The target is LptC, the periplasmic protein of the LPS export ABC transporter in Gammaproteobacteria.

Target sequence: MFYRTFLVLFLAISFQSWSQEYEIKSEYVEINTRDNQVIYKGDVQFLSEQINFSSNKLVVDQKQEQFSAEGNPINISYIADGQQITGTSMKLELFQNVLSLSGNVQLITGNNKIASDSIVIKLNND

Starting minibinder: NKEEEKGKELIIVFRFPPGEKELSEEEIEEIVREFREKVEKAIKEGIKYVNVRLEGPILSSSKLNKLVQLLVEAYKEVVEEVEKKKQ

This is the structural model for those sequences.
Amino acid sequence: MFYRTFLVLFLAISFQSWSQEYEIKSEYVEINTRDNQVIYKGDVQFLSEQINFSSNKLVVDQKQEQFSAEGNPINISYIADGQQITGTSMKLELFQNVLSLSGNVQLITGNNKIASDSIVIKLNND
Amino acid sequence: NKEEEKGKELIIVFRFPPGEKELSEEEIEEIVREFREKVEKAIKEGIKYVNVRLEGPILSSSKLNKLVQLLVEAYKEVVEEVEKKKQ
């Protein structure tokens, strides 16, 4: 019963069954069904309404819907409370609406600069 | 479009030649069709895991995420269909 709706939505709405709409570009993609992961390598770009980042590698855990990125550095741009924040880190994890940055984290918002070994940010739904 | 089989794992490689800049809908459909056929054969022969590798400059295509999603879902559908027929 629910599978008939699933099939119809899958062709048209497979992008909508995820909690957020996004686009990923890279030079290499590996789909690993053993670990339920999709691995992107080479000039990786993640693009969405709330967050954009570029990295050397991105791993998407299909079961938990978790994104893990590595770069030297990762370039990050995100929106929080209606303000655009930009910066860099060496690692990034995105799980639900929680953005975790680590490794020489530097963020800029307006005239303010934040430097840290790690930062956890809760993104807005708005 | 090379295929490599190894024990309990099937490795499928799709390599795109230099110069191609975008995935066409026809290319996506053919890739997904070929993938479904290979996965179905592999699962019926007892292979448990599939590793798909996509390589080449065309992977900057705006349709890359669509292709990846179609391959992930095709794998799930084929596995489910084969398991249904065994019962």

All structures and outcomes here are computed rather than measured, with each effect judged by comparing predicted interfaces.

The starting design is the first template. Its Val50 hydrogen-bonds through the backbone to target Thr33, and its Tyr75 rests against that threonine. Do Val50Ile and Tyr75Phe strengthen the binder's predicted hold?

No, predicted binding stays roughly where it was, and the template is kept. Both new residues retain these contacts, and binder Ser60 now meets target Lys25. Backbone bonds can survive a side-chain swap, and the tyrosine hydroxyl appears dispensable.

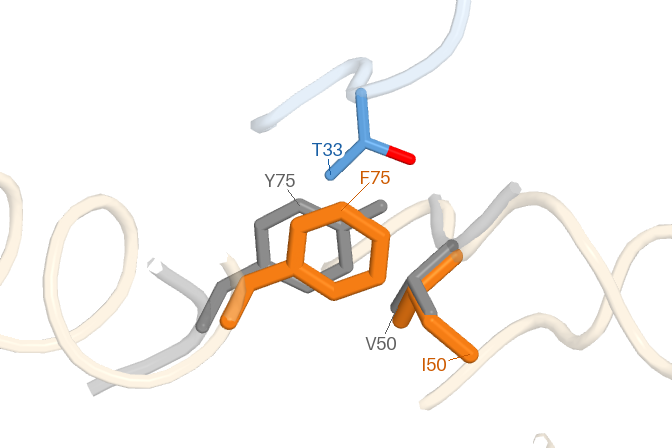
Val50Ile and Tyr75Phe beside target Thr33, with old side chains in gray, new ones in orange and target residues in blue. Dashes in these pictures mark polar contacts in a single prediction; only those that persist from model to model count as bonds in the text.

Binder Tyr49, on the third strand, lies against target Arg34, while Val68, on the binder's second helix, touches target Ile31 and Val38. Would Tyr49Asp with Val68Met be a step backward?

Yes, predicted binding worsens greatly, and the pair is dropped. The variant cannot be placed reliably on the target. Losing an aromatic surface or crowding a hydrophobic patch with a longer side chain could each be responsible.

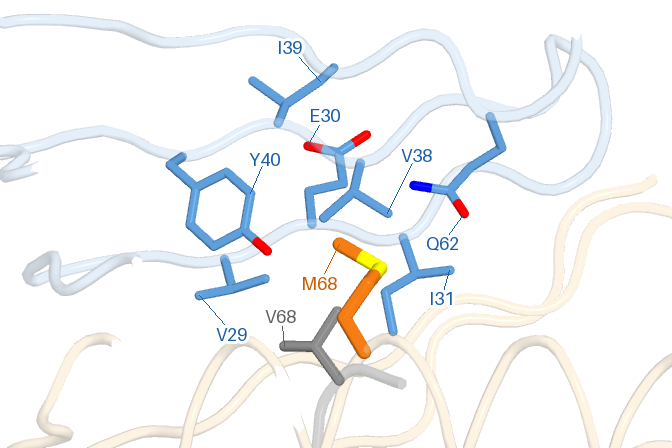
Val68Met, laid onto the template's pose, near target Ile31, Val38 and Tyr40.

On the binder's second helix, Gln69 touches target Phe15 and Tyr75 touches target Thr33. Does the variant with Gln69Asn and Tyr75Asn lose predicted affinity?

Yes, affinity is predicted to fall, so the template stands. Asn69 has no lasting contact, although Asn75 still reaches Thr33. Binder Val50 loses its backbone pairing with that threonine, and binder Asn51 leaves target Glu30 to hydrogen-bond with Thr33 instead. The shorter polar residues may disturb how the binder's strand is seated.

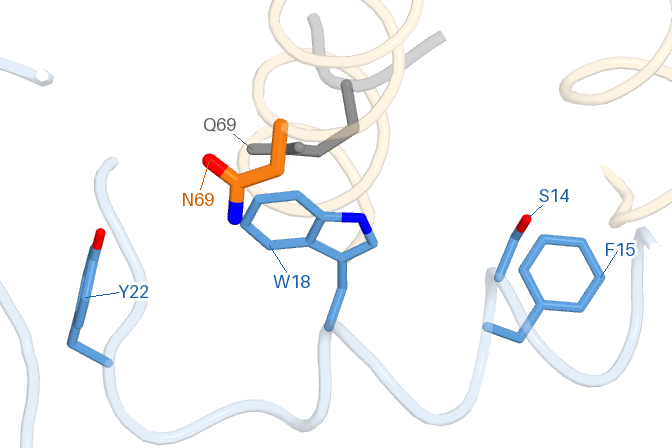
Gln69Asn with target Ser14, Phe15, Trp18 and Tyr22.

Neither Glu9, on the binder's second strand, nor Glu45, on its first helix, keeps contact with the target. Do Glu9Thr and Glu45Arg strengthen predicted binding?

Yes, the modelled hold is stronger, and this variant becomes the template. Neither new residue engages the target, so contacts do not explain the gain. One possibility is that a less negative binder better suits a target strand bearing Glu23, Glu27 and Glu30.

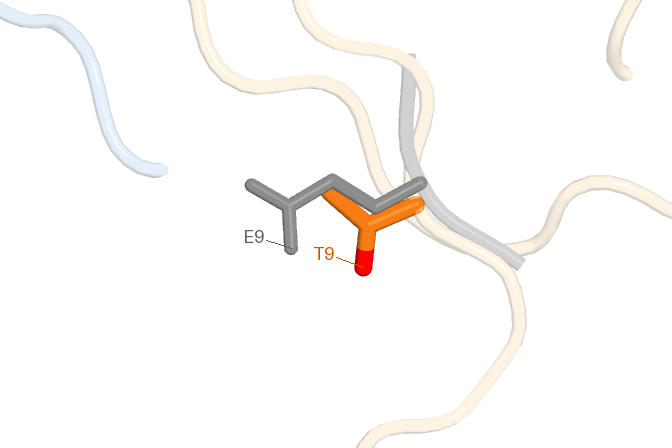
Glu9Thr, with no target residue near enough to draw.

Binder Leu54, on the third strand, pairs its backbone with target Val29 and also nestles against it. Ile58, in a binder loop, has no regular target partner. Would Leu54Val with Ile58Val set the design back?

Yes, computed binding worsens, and neither mutation is kept. Val54 preserves the backbone bond but loses the packing, while Val58 remains out of contact. Valine is probably too short at position 54, though this step does not separate the two mutations.

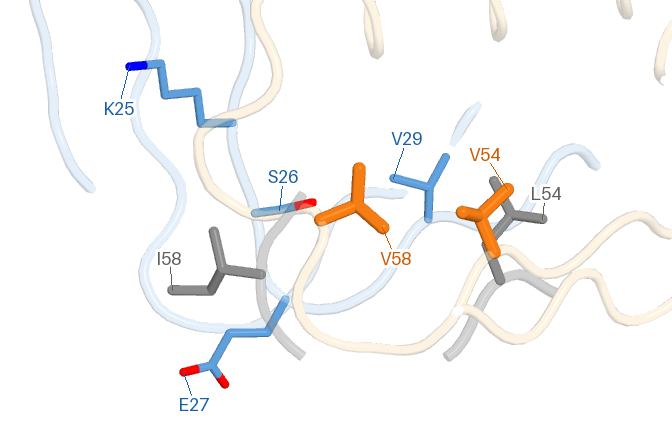
Leu54Val and Ile58Val with target Lys25, Ser26, Glu27 and Val29.

In the current template, neither the loop residue Gly56 nor the helical Gln69 touches the target consistently. Does a variant with Gly56Ile and Gln69Asn lose modelled affinity?

No, predicted affinity is preserved, but without a gain the template stays. Ile56 forms a backbone hydrogen bond with target Glu27, to no evident benefit. Asn69 makes no contact, and shortening it may cost little because this template already lacks the contact with target Phe15.

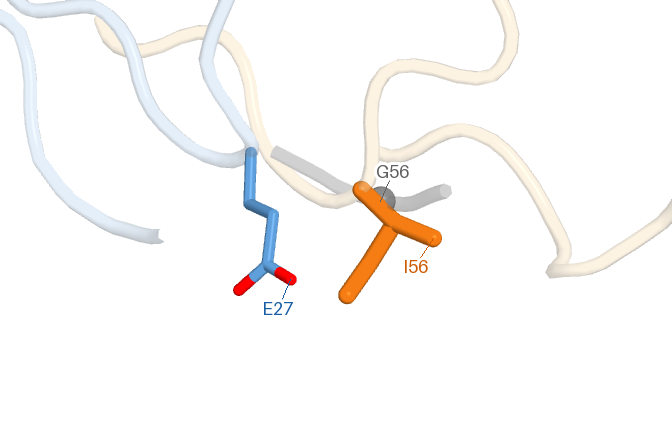
Gly56Ile beside target Glu27, with the old binder laid onto the new pose.

The binder's loop residue Leu59 only grazes target Lys25 and Ser26, and Glu3 on its first strand has no lasting contact. Do Glu3Val and Leu59Ala tighten the predicted grip?

No, binding is expected to stay about the same, and the template is unchanged. Ala59 sits against Ser26 and pairs with its backbone, while Val3 stays uninvolved. The leucine's bulk seems to contribute little here.

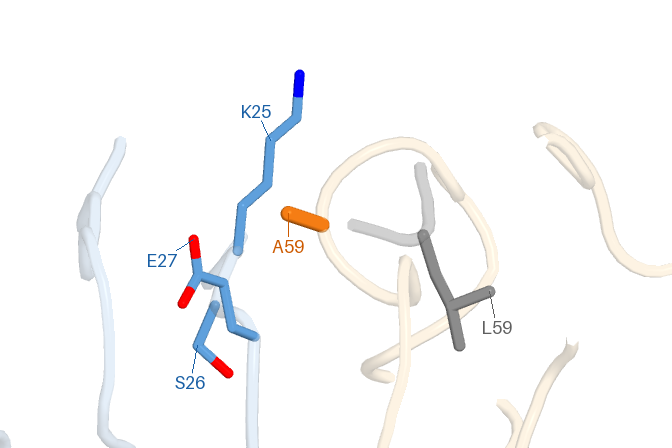
Leu59Ala near target Lys25, Ser26 and Glu27, with the old binder laid onto the new pose.

Binder Tyr49 leans on target Arg34, and Leu64, on the binder's second helix, lightly touches target Ile24 and Val29. Would Tyr49Phe with Leu64Lys be a step backward?

Yes, modelled binding worsens, and the pair is discarded. Phe49 keeps the Arg34 contact, binder Thr9 gains a hydrogen bond to that arginine, and Lys64 brushes target Ser26 and Val29. A charge beside the nonpolar Val29 is a plausible cost, although the missing tyrosine hydroxyl could also matter.

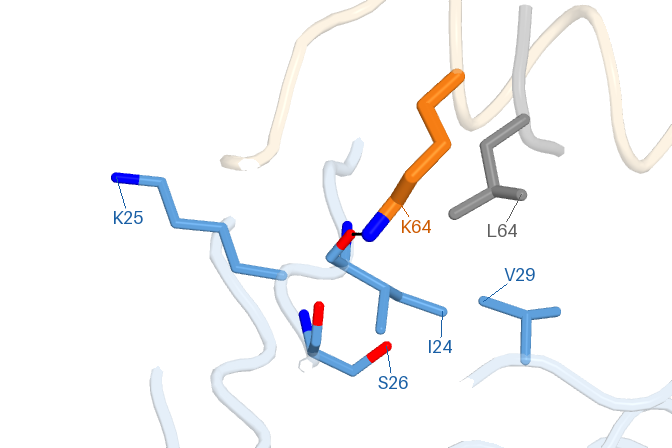
Leu64Lys with target Ile24, Lys25, Ser26 and Val29.

The template's Glu55, on the third strand, and Lys66, on the second helix, both lack a consistent target contact. Do Glu55Asn and Lys66Arg cost it predicted affinity?

No, computed affinity holds level, and the template remains. Asn55 now lies against target Tyr28, while Arg66 finds no partner. Removing the acid and touching that ring are apparently not enough to help.

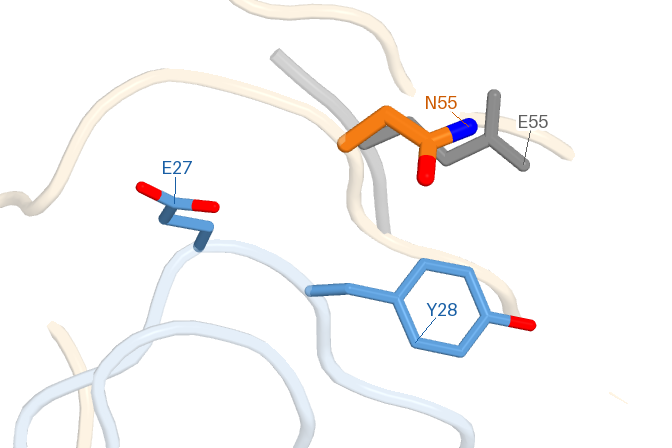
Glu55Asn beside target Glu27 and Tyr28.

Binder Leu54 meets target Val29 with both backbone and side chain, and binder Tyr75 covers target Thr33. Do Leu54Tyr and Tyr75Ser strengthen the modelled hold?

No, predicted binding gets far weaker, and both mutations are rejected. No trustworthy arrangement of the complex emerges. Tyrosine may be too bulky at position 54, serine too small to replace the ring at 75, or both.

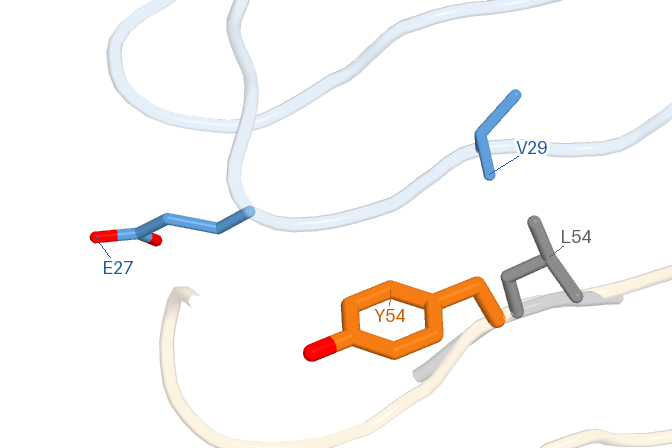
Leu54Tyr with target Glu27 and Val29.

Binder Leu59 skims target Lys25 and Ser26, while binder Val68 fits against target Ile31 and Val38. Would Leu59Glu with Val68Trp move the design backward?

Yes, binding is predicted to worsen sharply, so the template is retained. The variant's position on the target is uncertain. Tryptophan probably overfills the space that valine occupies, in line with the earlier loss involving methionine there, but the added negative charge near target Glu27 may contribute.

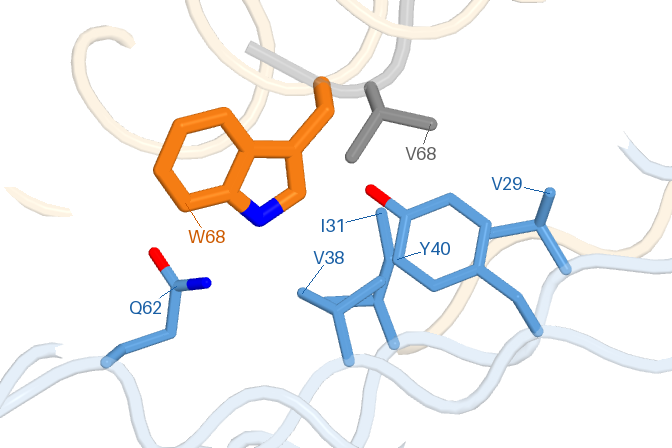
Val68Trp, laid onto the template's pose, near target Val29, Ile31, Val38 and Tyr40.

Binder Leu54 presses on target Val29 and pairs with its backbone, while binder Leu64 has faint contact with target Ile24 and Val29. Does the variant with Leu54Lys and Leu64Met lose predicted affinity?

Yes, a great deal of computed affinity is lost, and the variant is set aside. Its docking is too uncertain to show contacts. Burying a lysine's charge against Val29 seems a likelier cause than the conservative methionine swap.

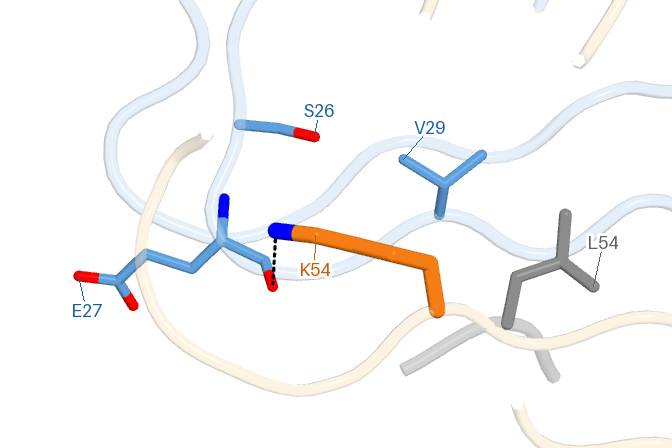
Leu54Lys with target Ser26, Glu27 and Val29.

This step again changes binder Leu54, the partner of target Val29, together with binder Leu59, which grazes target Lys25 and Ser26. Do Leu54Met and Leu59Gln strengthen predicted binding?

No, modelled binding stays roughly where it was, as does the template. Met54 keeps both the backbone bond and the packing with Val29, and Gln59 makes both kinds of contact with Ser26. A flexible, nonpolar side chain with enough reach can apparently stand in for leucine at 54.

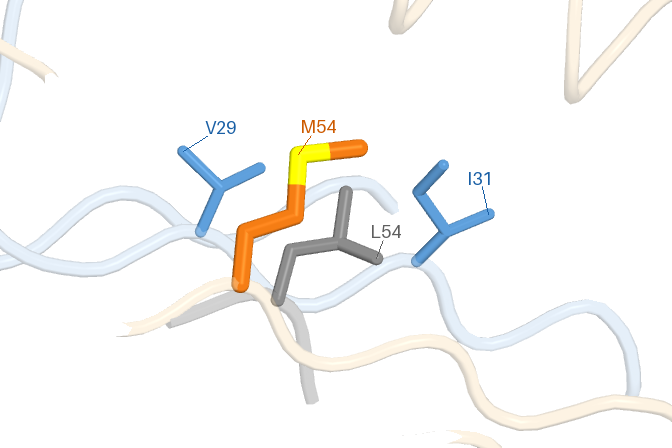
Leu54Met beside target Val29 and Ile31.

On the binder's second helix, Leu71 rests against target Ile31, whereas Lys66 has no regular target partner. Would Lys66Arg with Leu71Ala be a setback?

Yes, predicted binding worsens severely, and the pair is not carried forward. No dependable bound structure is found. Since Lys66Arg was tolerated in an earlier step, suspicion falls on Leu71Ala, which would strip hydrophobic cover from Ile31 and might also loosen the binder's own core.

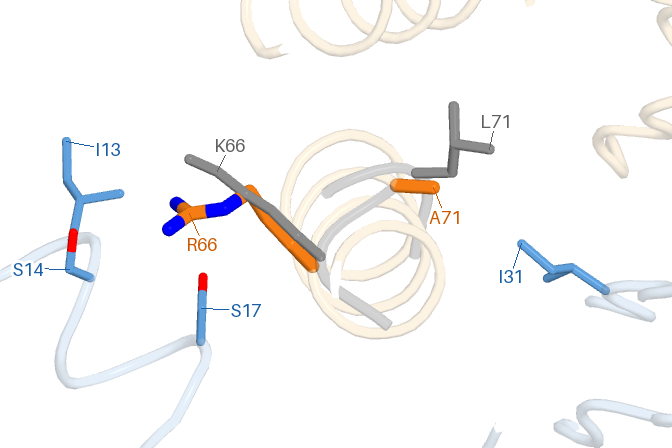
Leu71Ala and Lys66Arg, laid onto the template's pose, with target Ile13, Ser14, Ser17 and Ile31.

Binder Glu55 has no stable target contact, and Asn65, on the binder's second helix, only brushes target Tyr22, Glu23 and Ile24. Does the variant with Glu55Lys and Asn65Thr lose modelled affinity?

No, it gains a great deal of predicted affinity and becomes the template. Lys55 lies against target Tyr28, while Thr65 contacts Glu23 and hydrogen-bonds to the backbone of Ile24. Asparagine at 55 also reached Tyr28 without a gain, so the benefit more likely comes from a positive charge near target Glu27, from threonine anchoring the helix, or from both.

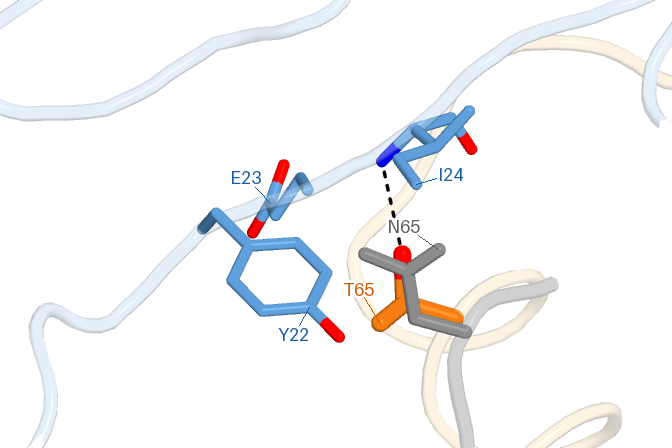
Asn65Thr with target Tyr22, Glu23 and Ile24.

In this template, binder Gly56 already pairs with the backbone of target Glu27, and Val72 on the second helix touches target Ile31 and Gln62. Do Gly56Leu and Val72Ile strengthen the predicted hold?

Yes, computed binding strengthens, and both mutations are kept. Each residue retains its partners, and binder Arg53 adds a contact with target Glu30. Isoleucine may fill the space beside Ile31 more fully. Replacing glycine might also stiffen the loop, although the earlier step containing Gly56Ile brought no gain.

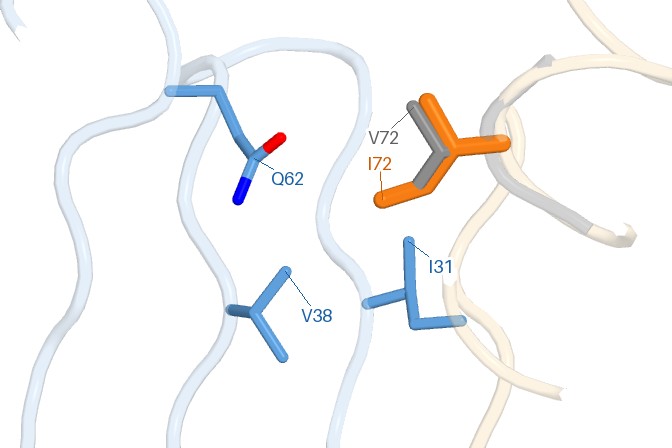
Val72Ile with target Ile31, Val38 and Gln62.

The best design overall carries Glu9Thr, Glu45Arg, Glu55Lys, Gly56Leu, Asn65Thr and Val72Ile, and is predicted to bind far better than the starting one.

Final sequence: NKEEEKGKTLIIVFRFPPGEKELSEEEIEEIVREFREKVEKAIKRGIKYVNVRLKLPILSSSKLTKLVQLLIEAYKEVVEEVEKKKQ

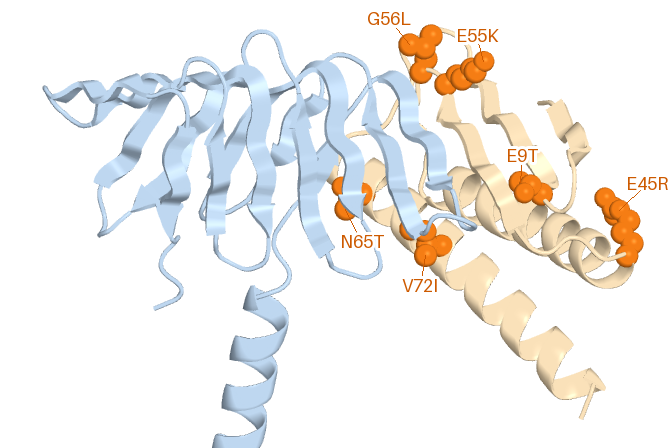
The final complex, with the target pale blue, the binder pale orange and side chains that differ from the start as orange spheres.

The predictions favor a binder that lays a strand alongside the target's, with the backbones of binder positions 50, 52, 54 and 56 pairing with target Thr33, Ile31, Val29 and Glu27. Nonpolar side chains then cover target Val29, Ile31 and Val38. On the binder, that means valine at 52, leucine or methionine at 54, leucine at 64 and 71, a compact valine at 68 and isoleucine at 72. Aromatic rings at binder positions 49 and 75 meet target Arg34 and Thr33.

The predictions also favor lysine at binder position 55 together with threonine at 65, and less negative charge at 9 and 45. They disfavor designs with a short, aromatic or charged residue at 54, a large one at 68, lysine at 64, alanine at 71, aspartate at 49 or a small polar residue at 75. Because the mutations came in pairs, each preference at a single position remains an inference.